The target is a PqqD family protein from a Bdellovibrionales bacterium, possibly a single domain of it, and the binder is a nanobody of 123 residues.

Target sequence: MWKQHKDVVTQENKEGAFLLHMQTGVYFGLDEVGKIIWSQLKNSCNTKDIYEFIASSYNIPIHQAKSDTLEFIQHLQENELIVEEL

Starting nanobody: QVQLQESGGGLVQAGDSLRLSCAASGRTISNNVMGWFRQAPGKEREFVAASGLPTFYADSVKGRFTISRNNAKNTVYLQMNSLKPEDTAVYYCVAGEFVPGPFGISFDPFRYWGQGTQVTVSS

Co-folded model of the target and the binder:
Amino acid sequence: MWKQHKDVVTQENKEGAFLLHMQTGVYFGLDEVGKIIWSQLKNSCNTKDIYEFIASSYNIPIHQAKSDTLEFIQHLQENELIVEEL
Amino acid sequence: QVQLQESGGGLVQAGDSLRLSCAASGRTISNNVMGWFRQAPGKEREFVAASGLPTFYADSVKGRFTISRNNAKNTVYLQMNSLKPEDTAVYYCVAGEFVPGPFGISFDPFRYWGQGTQVTVSS
């Protein structure tokens, strides 16, 4: 289960979002789909629910959605933008 | 490679204003985030402001500092108003680089750093 880090501030616009980790200074830009995933991470989410939602919502093959979601989640974790929750 | 050169630092009195500039040279950086960190003596570096889409400020400087950018000149500015002694620090210009990925683009704001400019605010 993954959740937004408490020290990340978010600014949204129509086409995406920008994240800033106030402690590390990491600055992360999200497109429209990334913004939607990020909003789901306000509450604890597992990776499977995320990529199943993406595949269904955007009519993307499940294997591609899974691969892209795993890479995206890894990038967020590596940059301390999300934390693991039980 | 990108090289960053800060200017505009100096000694001022509390309540004064000061404008820092940071000129970037090398690759075109119009799509990069640029910003400022500062380090007071004996303290860790802290984030001050970043100019990308959107703009961010540290809580300690909100309402007093304004970051702006001239992409044609590859230059970022930090307007510092109502300066306080606790603003005394070396101010570092920083620039990030786009790293594309699925559902977004990550930046590395620590990749390029200037040499710093001293700002001293006396009471």
């Amino acid at each position: 289960m993954w959740k937004q880090h408490k020290d990340v501030v978010t600014q949204e616009n129509k086409e995406g979002a920008f994240l800033l980790h106030m402690q590390t200074g990491v600055y992360f830009g999200l497109d429209e789909v990334g913004k939607i995933i990020w909003s789901q991470l306000k509450n604890s989410c597992n990776t499977k629910d995320i990529y199943e939602f993406i595949a269904s919502s955007y009519n993307i093959p499940i294997h591609q959605a899974k691969s892209d979601t795993l890479e995206f989640i890894q990038h967020l974790q590596e940059n301390e933008l999300i934390v693991e929750e039980l | 490679q990108v090289q960053l050169q800060e200017s505009g630092g100096g000694l001022v009195q509390a309540g004064d204003s000061l404008r820092l500039s940071c000129a970037a040279s090398g690759r075109t950086i119009s799509n990069n985030v640029m910003g400022w960190f500062r380090q007071a003596p004996g303290k860790e570096r802290e984030f001050v402001a970043a100019s990308g889409l959107p703009t961010f400020y540290a809580d300690s400087v909100k309402g007093r500092f304004t970051i702006s950018r001239n992409n044609a000149k590859n230059t970022v500015y930090l307007q510092m108003n109502s300066l306080k002694p606790e603003d005394t620090a070396v101010y570092y210009c920083v620039a990030g680089e786009f790293v594309p990925g699925p559902f977004g683009i990550s930046f590395d704001p620590f990749r390029y750093w200037g040499q710093g400019t001293q700002v001293t605010v006396s009471s």

The site spans strands containing the target's Gln11, Phe18 and Tyr27, and helices bearing its Val33, Phe72 and His75. Numbering runs sequentially along each chain, not by an antibody scheme. Every structure and outcome here is computed, and none has been tested experimentally. Swaps are always in the nanobody, and each variant is built on the current lead and compared with it.

We begin with P54V+I105T, in CDR2 and CDR3. The starting nanobody has no reliable placement, so the old residues have no known partners. I'd call this variant a predicted winner, and it becomes the current lead. Val54 rests against the target's Gln11 and Phe18, with a backbone hydrogen bond to Tyr27, while Thr105 meets target Phe28 and Phe72. Replacing proline frees a backbone NH, which may help alongside a strand, but either swap could be responsible.

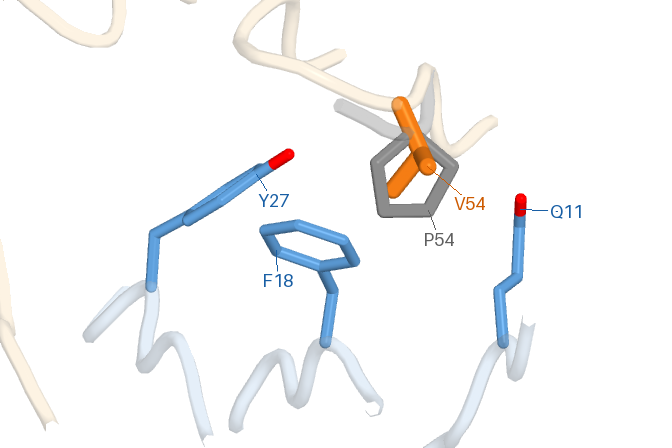
P54V beside target Gln11, Phe18 and Tyr27, with the old side chain gray, the new one orange and target residues blue, as in all close-ups. Each close-up shows one of several predicted models, with close polar atoms joined by dashes; a bond that most other predictions lack is treated as absent in the text.

In V33L+G52S+F110P, the nanobody's Val33 in CDR1 starts against target Tyr27, which Gly52 only grazes, and Phe110 lies on target Gly25. Predicted affinity goes down. No dependable pose remains, perhaps because leucine crowds the tyrosine or proline cannot replace the ring's broad face.

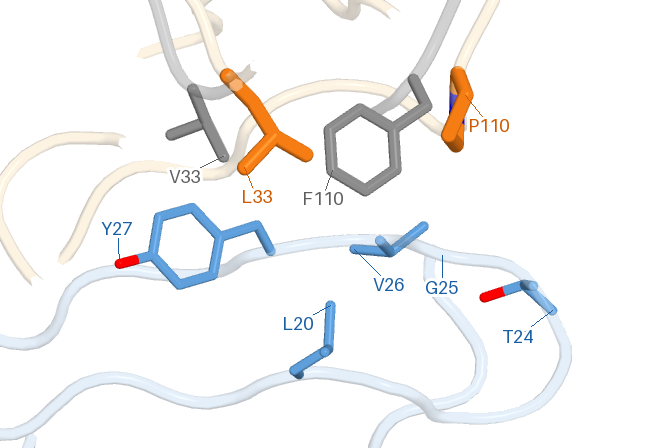
F110P and V33L near target Thr24, Gly25 and Tyr27.

T105I+S106I+F110E alters CDR3, where Thr105 touches target Phe28 and Phe72, Ser106 skims target residues 27 to 29, and Phe110 covers target Gly25. Modelled engagement likely fades, and placement becomes uncertain. Restoring Ile105 may undo the earlier gain, or glutamate may be a poor substitute for a nonpolar ring.

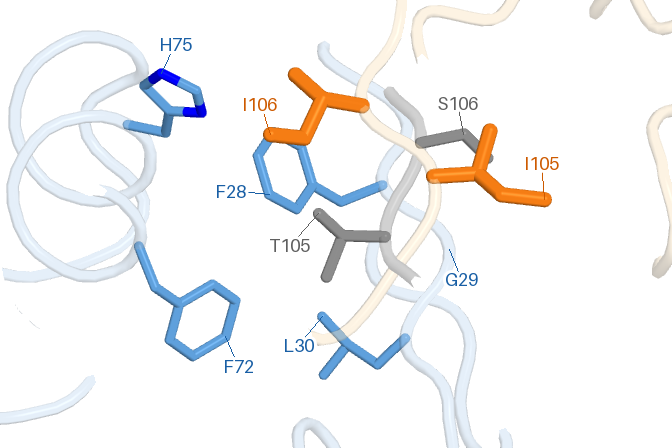
S106I and T105I near target Phe28, Gly29 and Phe72.

Next is F56Y+S106R. Phe56 of CDR2 nestles among the target's Val9, Gln11, Phe18, Leu19, Leu20 and Tyr27, whereas Ser106 makes only glancing contact. This sequence is predicted to bind more loosely, with no trustworthy pose. Burying a hydroxyl in that largely hydrophobic patch could be costly, though the arginine may also interfere.

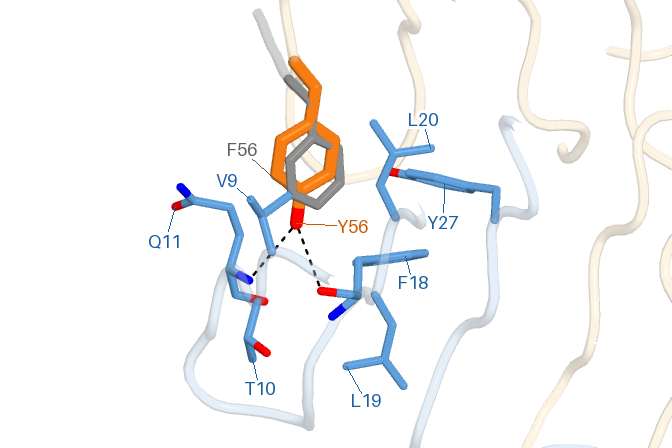
F56Y among target Val9, Phe18, Leu20 and Tyr27.

F56S+F107W changes the same ring along with Phe107, which leans on target Tyr27. I'd call it a predicted loser. The nanobody has no settled position, plausibly because serine leaves the hydrophobic patch uncovered.

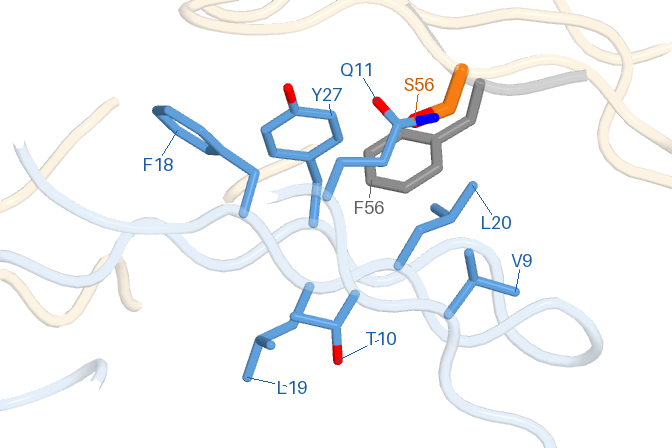
F56S among target Val9, Phe18, Leu20 and Tyr27.

F56V+F103H pairs position 56 with Phe103 of CDR3, which sits among the target's helical Val33, Ile37, Asp68 and Phe72. Predicted affinity drops sharply, and the pose is unreliable. Valine is shorter than phenylalanine and histidine more polar, so both hydrophobic patches may be poorly filled.

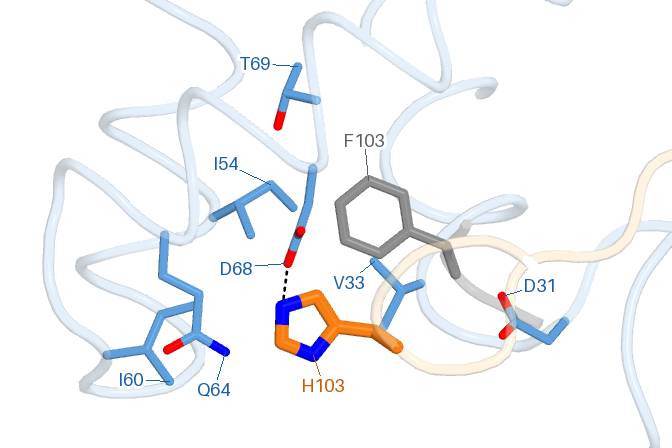
F103H near target Asp31, Val33 and Asp68.

F103S+D108N changes that same helix-facing ring and Asp108, which brushes target Val26. Modelled engagement likely fades a great deal, leaving no credible pose. Since the aspartate is peripheral, losing the ring is the likelier cause.

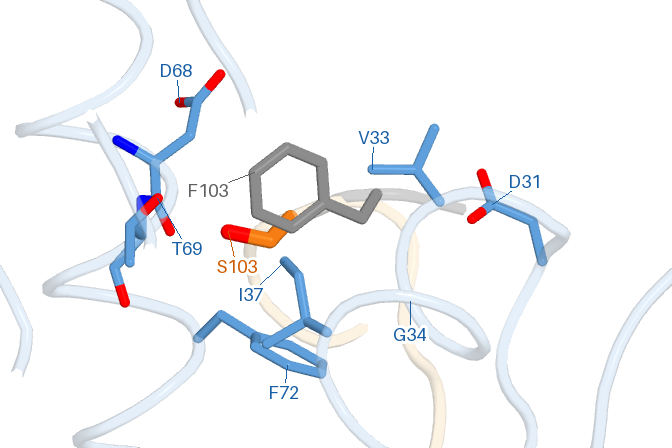
F103S, with the variant overlaid on the earlier pose, near target Val33, Ile37 and Phe72.

In L53F+G101V, Leu53 starts against target Phe18, with a backbone hydrogen bond to Tyr27, and Gly101 hardly reaches target His75. The sequence is predicted to bind far more tightly and becomes the current lead. Phe53 keeps the old contacts and adds a backbone hydrogen bond to target Asn13, while Val101 settles against target Phe28 and His75. Nanobody Phe37 also gains target Thr24, although Pro102 leaves target Phe72. Added nonpolar surface in both loops probably helps, but the swaps cannot be credited separately.

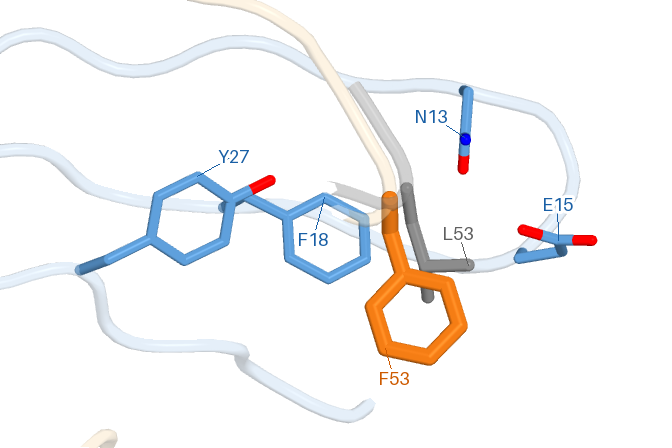
L53F beside target Asn13, Phe18 and Tyr27.

F53L+T55A+G104D changes that new phenylalanine, Thr55, which has a backbone hydrogen bond to target Gln11, and Gly104, which skirts target residues 29 to 31. I'd call it a predicted loser by a wide margin, with no reliable placement. Leu53 was compatible with a pose earlier, so suspicion falls on the other swaps, especially an aspartate introduced close to the target's Asp31.

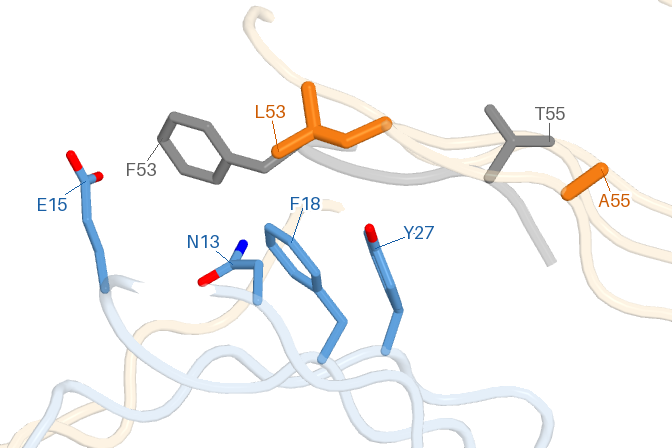
F53L and T55A, with target Asn13, Phe18 and Tyr27.

F56M+A58W combines Phe56, in its patch on the strands, with Ala58, which just reaches target Met22. Predicted affinity falls steeply. Met56 touches target Gln11, Glu12 and Phe18, Trp58 takes over target Val9 and shares Gln11, and Phe53 loses its backbone hydrogen bonds. CDR2 appears to have shifted, so the new contacts probably come at the cost of its original fit.

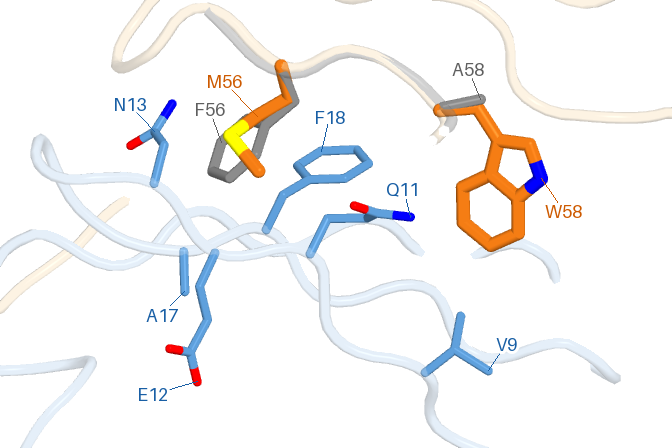
F56M and A58W near target Val9, Gln11 and Phe18, with the old binder overlaid on the new pose.

G52R+F107W centers on target Tyr27, which Gly52 grazes and Phe107 holds through side-chain contact and a backbone-to-backbone hydrogen bond. Modelled engagement likely remains steady, and the current lead stays. Arg52 now lies against the tyrosine, and Trp107 preserves both interactions. Tryptophan evidently fits, which points to Ser56 as the trouble in F56S+F107W.

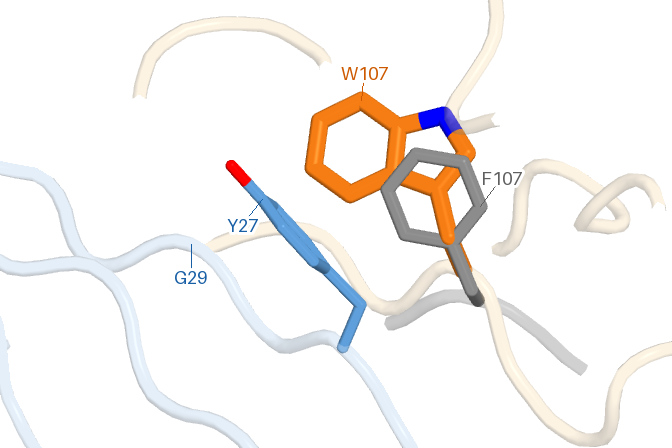
F107W beside target Tyr27 and Gly29.

V33P+Y57P changes the nanobody's Val33, against target Tyr27, and Tyr57, at the fringe of target Met22. The sequence is predicted to bind much more loosely, without a dependable pose. Proline restricts the backbone and removes a hydrogen-bond donor, so either swap could distort the binding surface.

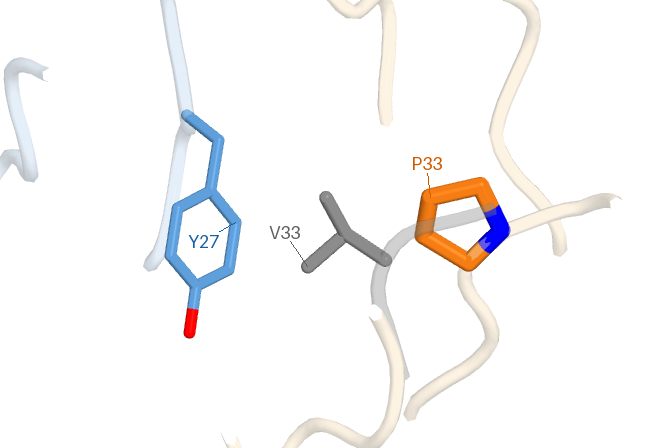
V33P beside target Tyr27.

In P100R+S106L+F107W, Pro100 has no lasting contact, Ser106 touches target Phe28, and Phe107 lies along target Tyr27. I'd call this a predicted winner, and it becomes the current lead. Leu106 extends from target Phe28 to His75 and Asn79, Trp107 keeps the existing interactions, and Arg100 finds no steady partner. Phe103 gains target Gly34, while CDR2 lets go of target Asn13. Leucine's reach from strand to helix is the most plausible benefit, though it is not tested alone.

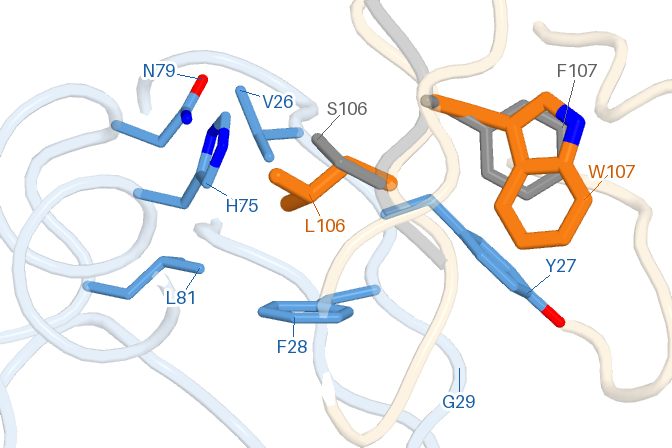
S106L and F107W near target Tyr27, Phe28, His75 and Asn79.

G52R+G96Q replaces Gly52, at the edge of target Tyr27, and Gly96, which has no regular partner. Predicted affinity goes down sharply. Gln96 hydrogen-bonds to the backbone of target Gly25 and Arg52 only skims Tyr27, while Phe103 loses target Gly34 and Leu106 loses target His75. Arg52 was tolerated before, so the glutamine may be displacing CDR3 despite its new bond.

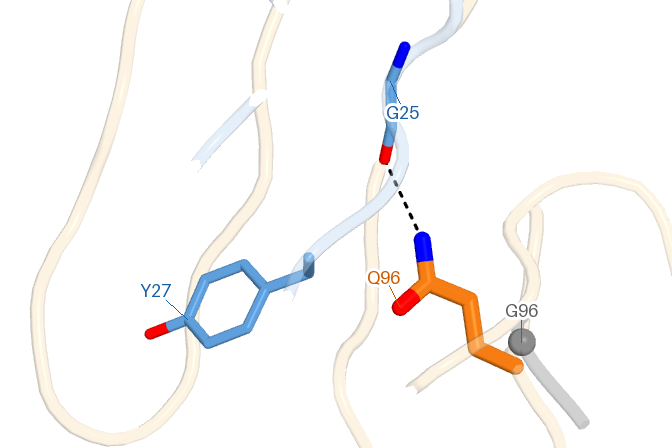
G96Q near target Gly25 and Tyr27.

G52R+G96Q+F98Y repeats those swaps and also changes Phe98, which makes no persistent contact. Modelled engagement likely fades relative to the current lead, though less severely. Gln96 forms the same bond, Phe103 again loses target Gly34, and framework contacts rearrange. Tyr98 seems to soften the loss, but it has no steady partner that would explain why.

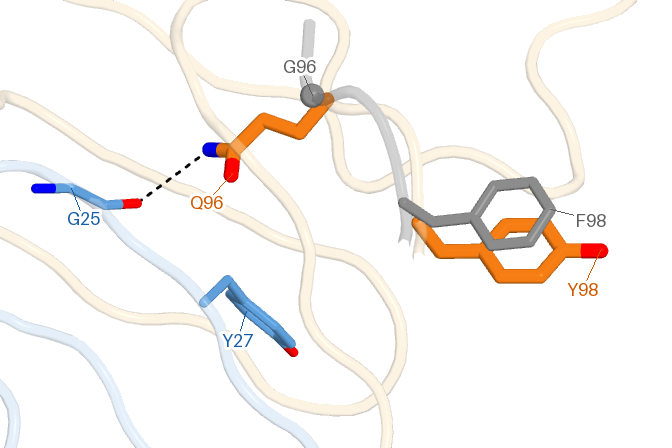
G96Q and F98Y, with target Gly25 and Tyr27.

F53V+L106F changes Phe53, on target Phe18, and Leu106, against target Phe28, His75 and Asn79. The sequence is predicted to bind about as tightly, so the current lead is kept. Val53 retains Phe18 and the backbone hydrogen bond to target Tyr27, while Phe106 adds target Val26, Leu76 and Leu81. Both positions may accept various hydrophobic residues, or a gain may offset a loss.

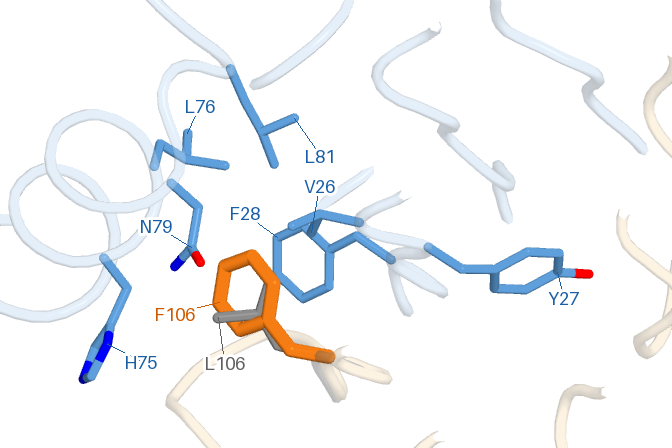
L106F among target Val26, Phe28, His75, Leu76 and Leu81.

T105S+L106S+P109H alters Thr105, backbone-bonded to target Gly29, the bridging Leu106, and Pro109, which rests on target Gly25 and Val26. I'd call it a heavy predicted loser. Ser105 keeps the bond, but Ser106 reaches only target Phe28 and His109 scarcely meets Val26. Nanobody Phe37 and Phe110 also lose target Thr24. The preserved backbone bond apparently cannot make up for so much lost packing.

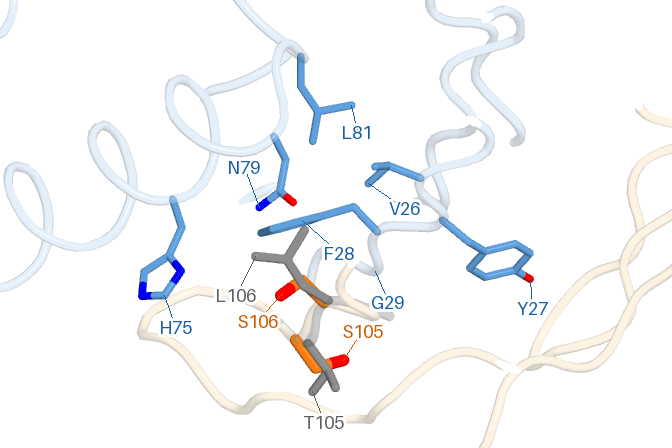
L106S and T105S near target Phe28, Gly29, His75 and Asn79.

In P102S+F103R, Pro102 starts against target Asp68 and Glu71, and Phe103 fills the patch between the helices while pairing its backbone with target Asp31. Predicted affinity falls a long way. Arg103 keeps that bond and adds a salt bridge to Asp31, but gives up target Ile37 and Asp68. Ser102 retains only target Glu71. A surface salt bridge probably cannot replace a buried ring, and losing proline may also loosen the loop.

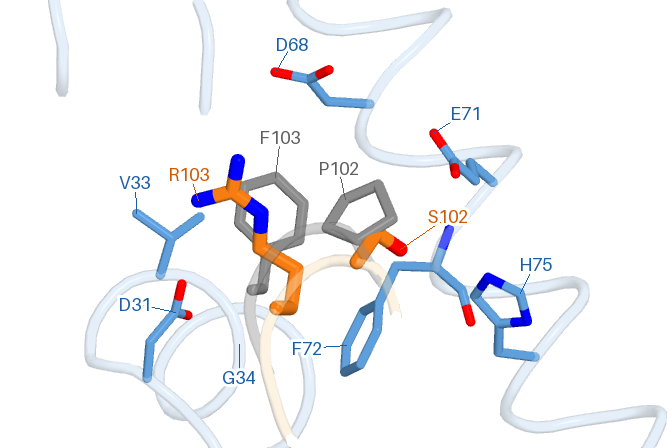
F103R and P102S near target Asp31, Val33, Asp68, Glu71 and Phe72.

The best design overall carries L53F+P54V+P100R+G101V+I105T+S106L+F107W. It is predicted to bind far better than the start, with a confidently modelled interface.

Final nanobody: QVQLQESGGGLVQAGDSLRLSCAASGRTISNNVMGWFRQAPGKEREFVAASGFVTFYADSVKGRFTISRNNAKNTVYLQMNSLKPEDTAVYYCVAGEFVRVPFGTLWDPFRYWGQGTQVTVSS

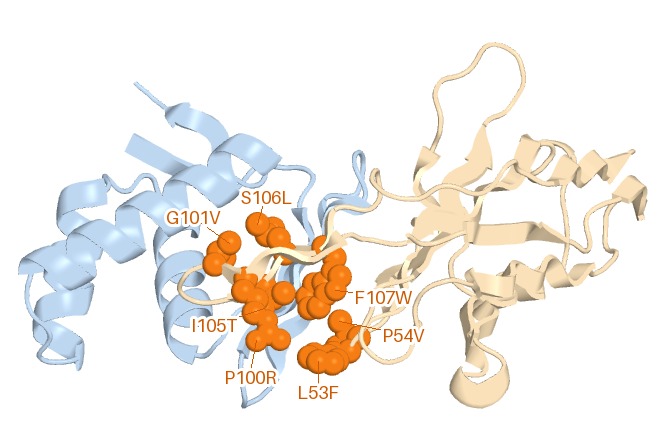
The whole final complex, with the target pale blue, the nanobody pale orange and side chains that differ from the start as orange spheres.

The predictions favor a binder that sets aromatic rings into two hydrophobic patches: Phe56 on the strands around target Phe18 and Leu20, and Phe103 between the helices near target Ile37 and Phe72. Every variant replacing either ring fares worse, although always alongside other swaps. Backbone hydrogen bonds run from nanobody positions 53 to 55 to target Tyr27 and Gln11, and from positions 103, 105 and 107 to target Asp31, Gly29 and Tyr27.

Around these anchors, the predictions favor hydrophobic residues at nanobody position 53, valine at 54 and 101, threonine at 105, leucine or phenylalanine at 106, and an aromatic at 107. They also favor keeping the nanobody's Val33 against target Tyr27, Pro109 and Phe110 over target residues 24 to 26, and glycine at 96 and 104. They argue against prolines at 33 and 57, and against trading nonpolar packing for polar side chains, even when a new hydrogen bond or salt bridge appears.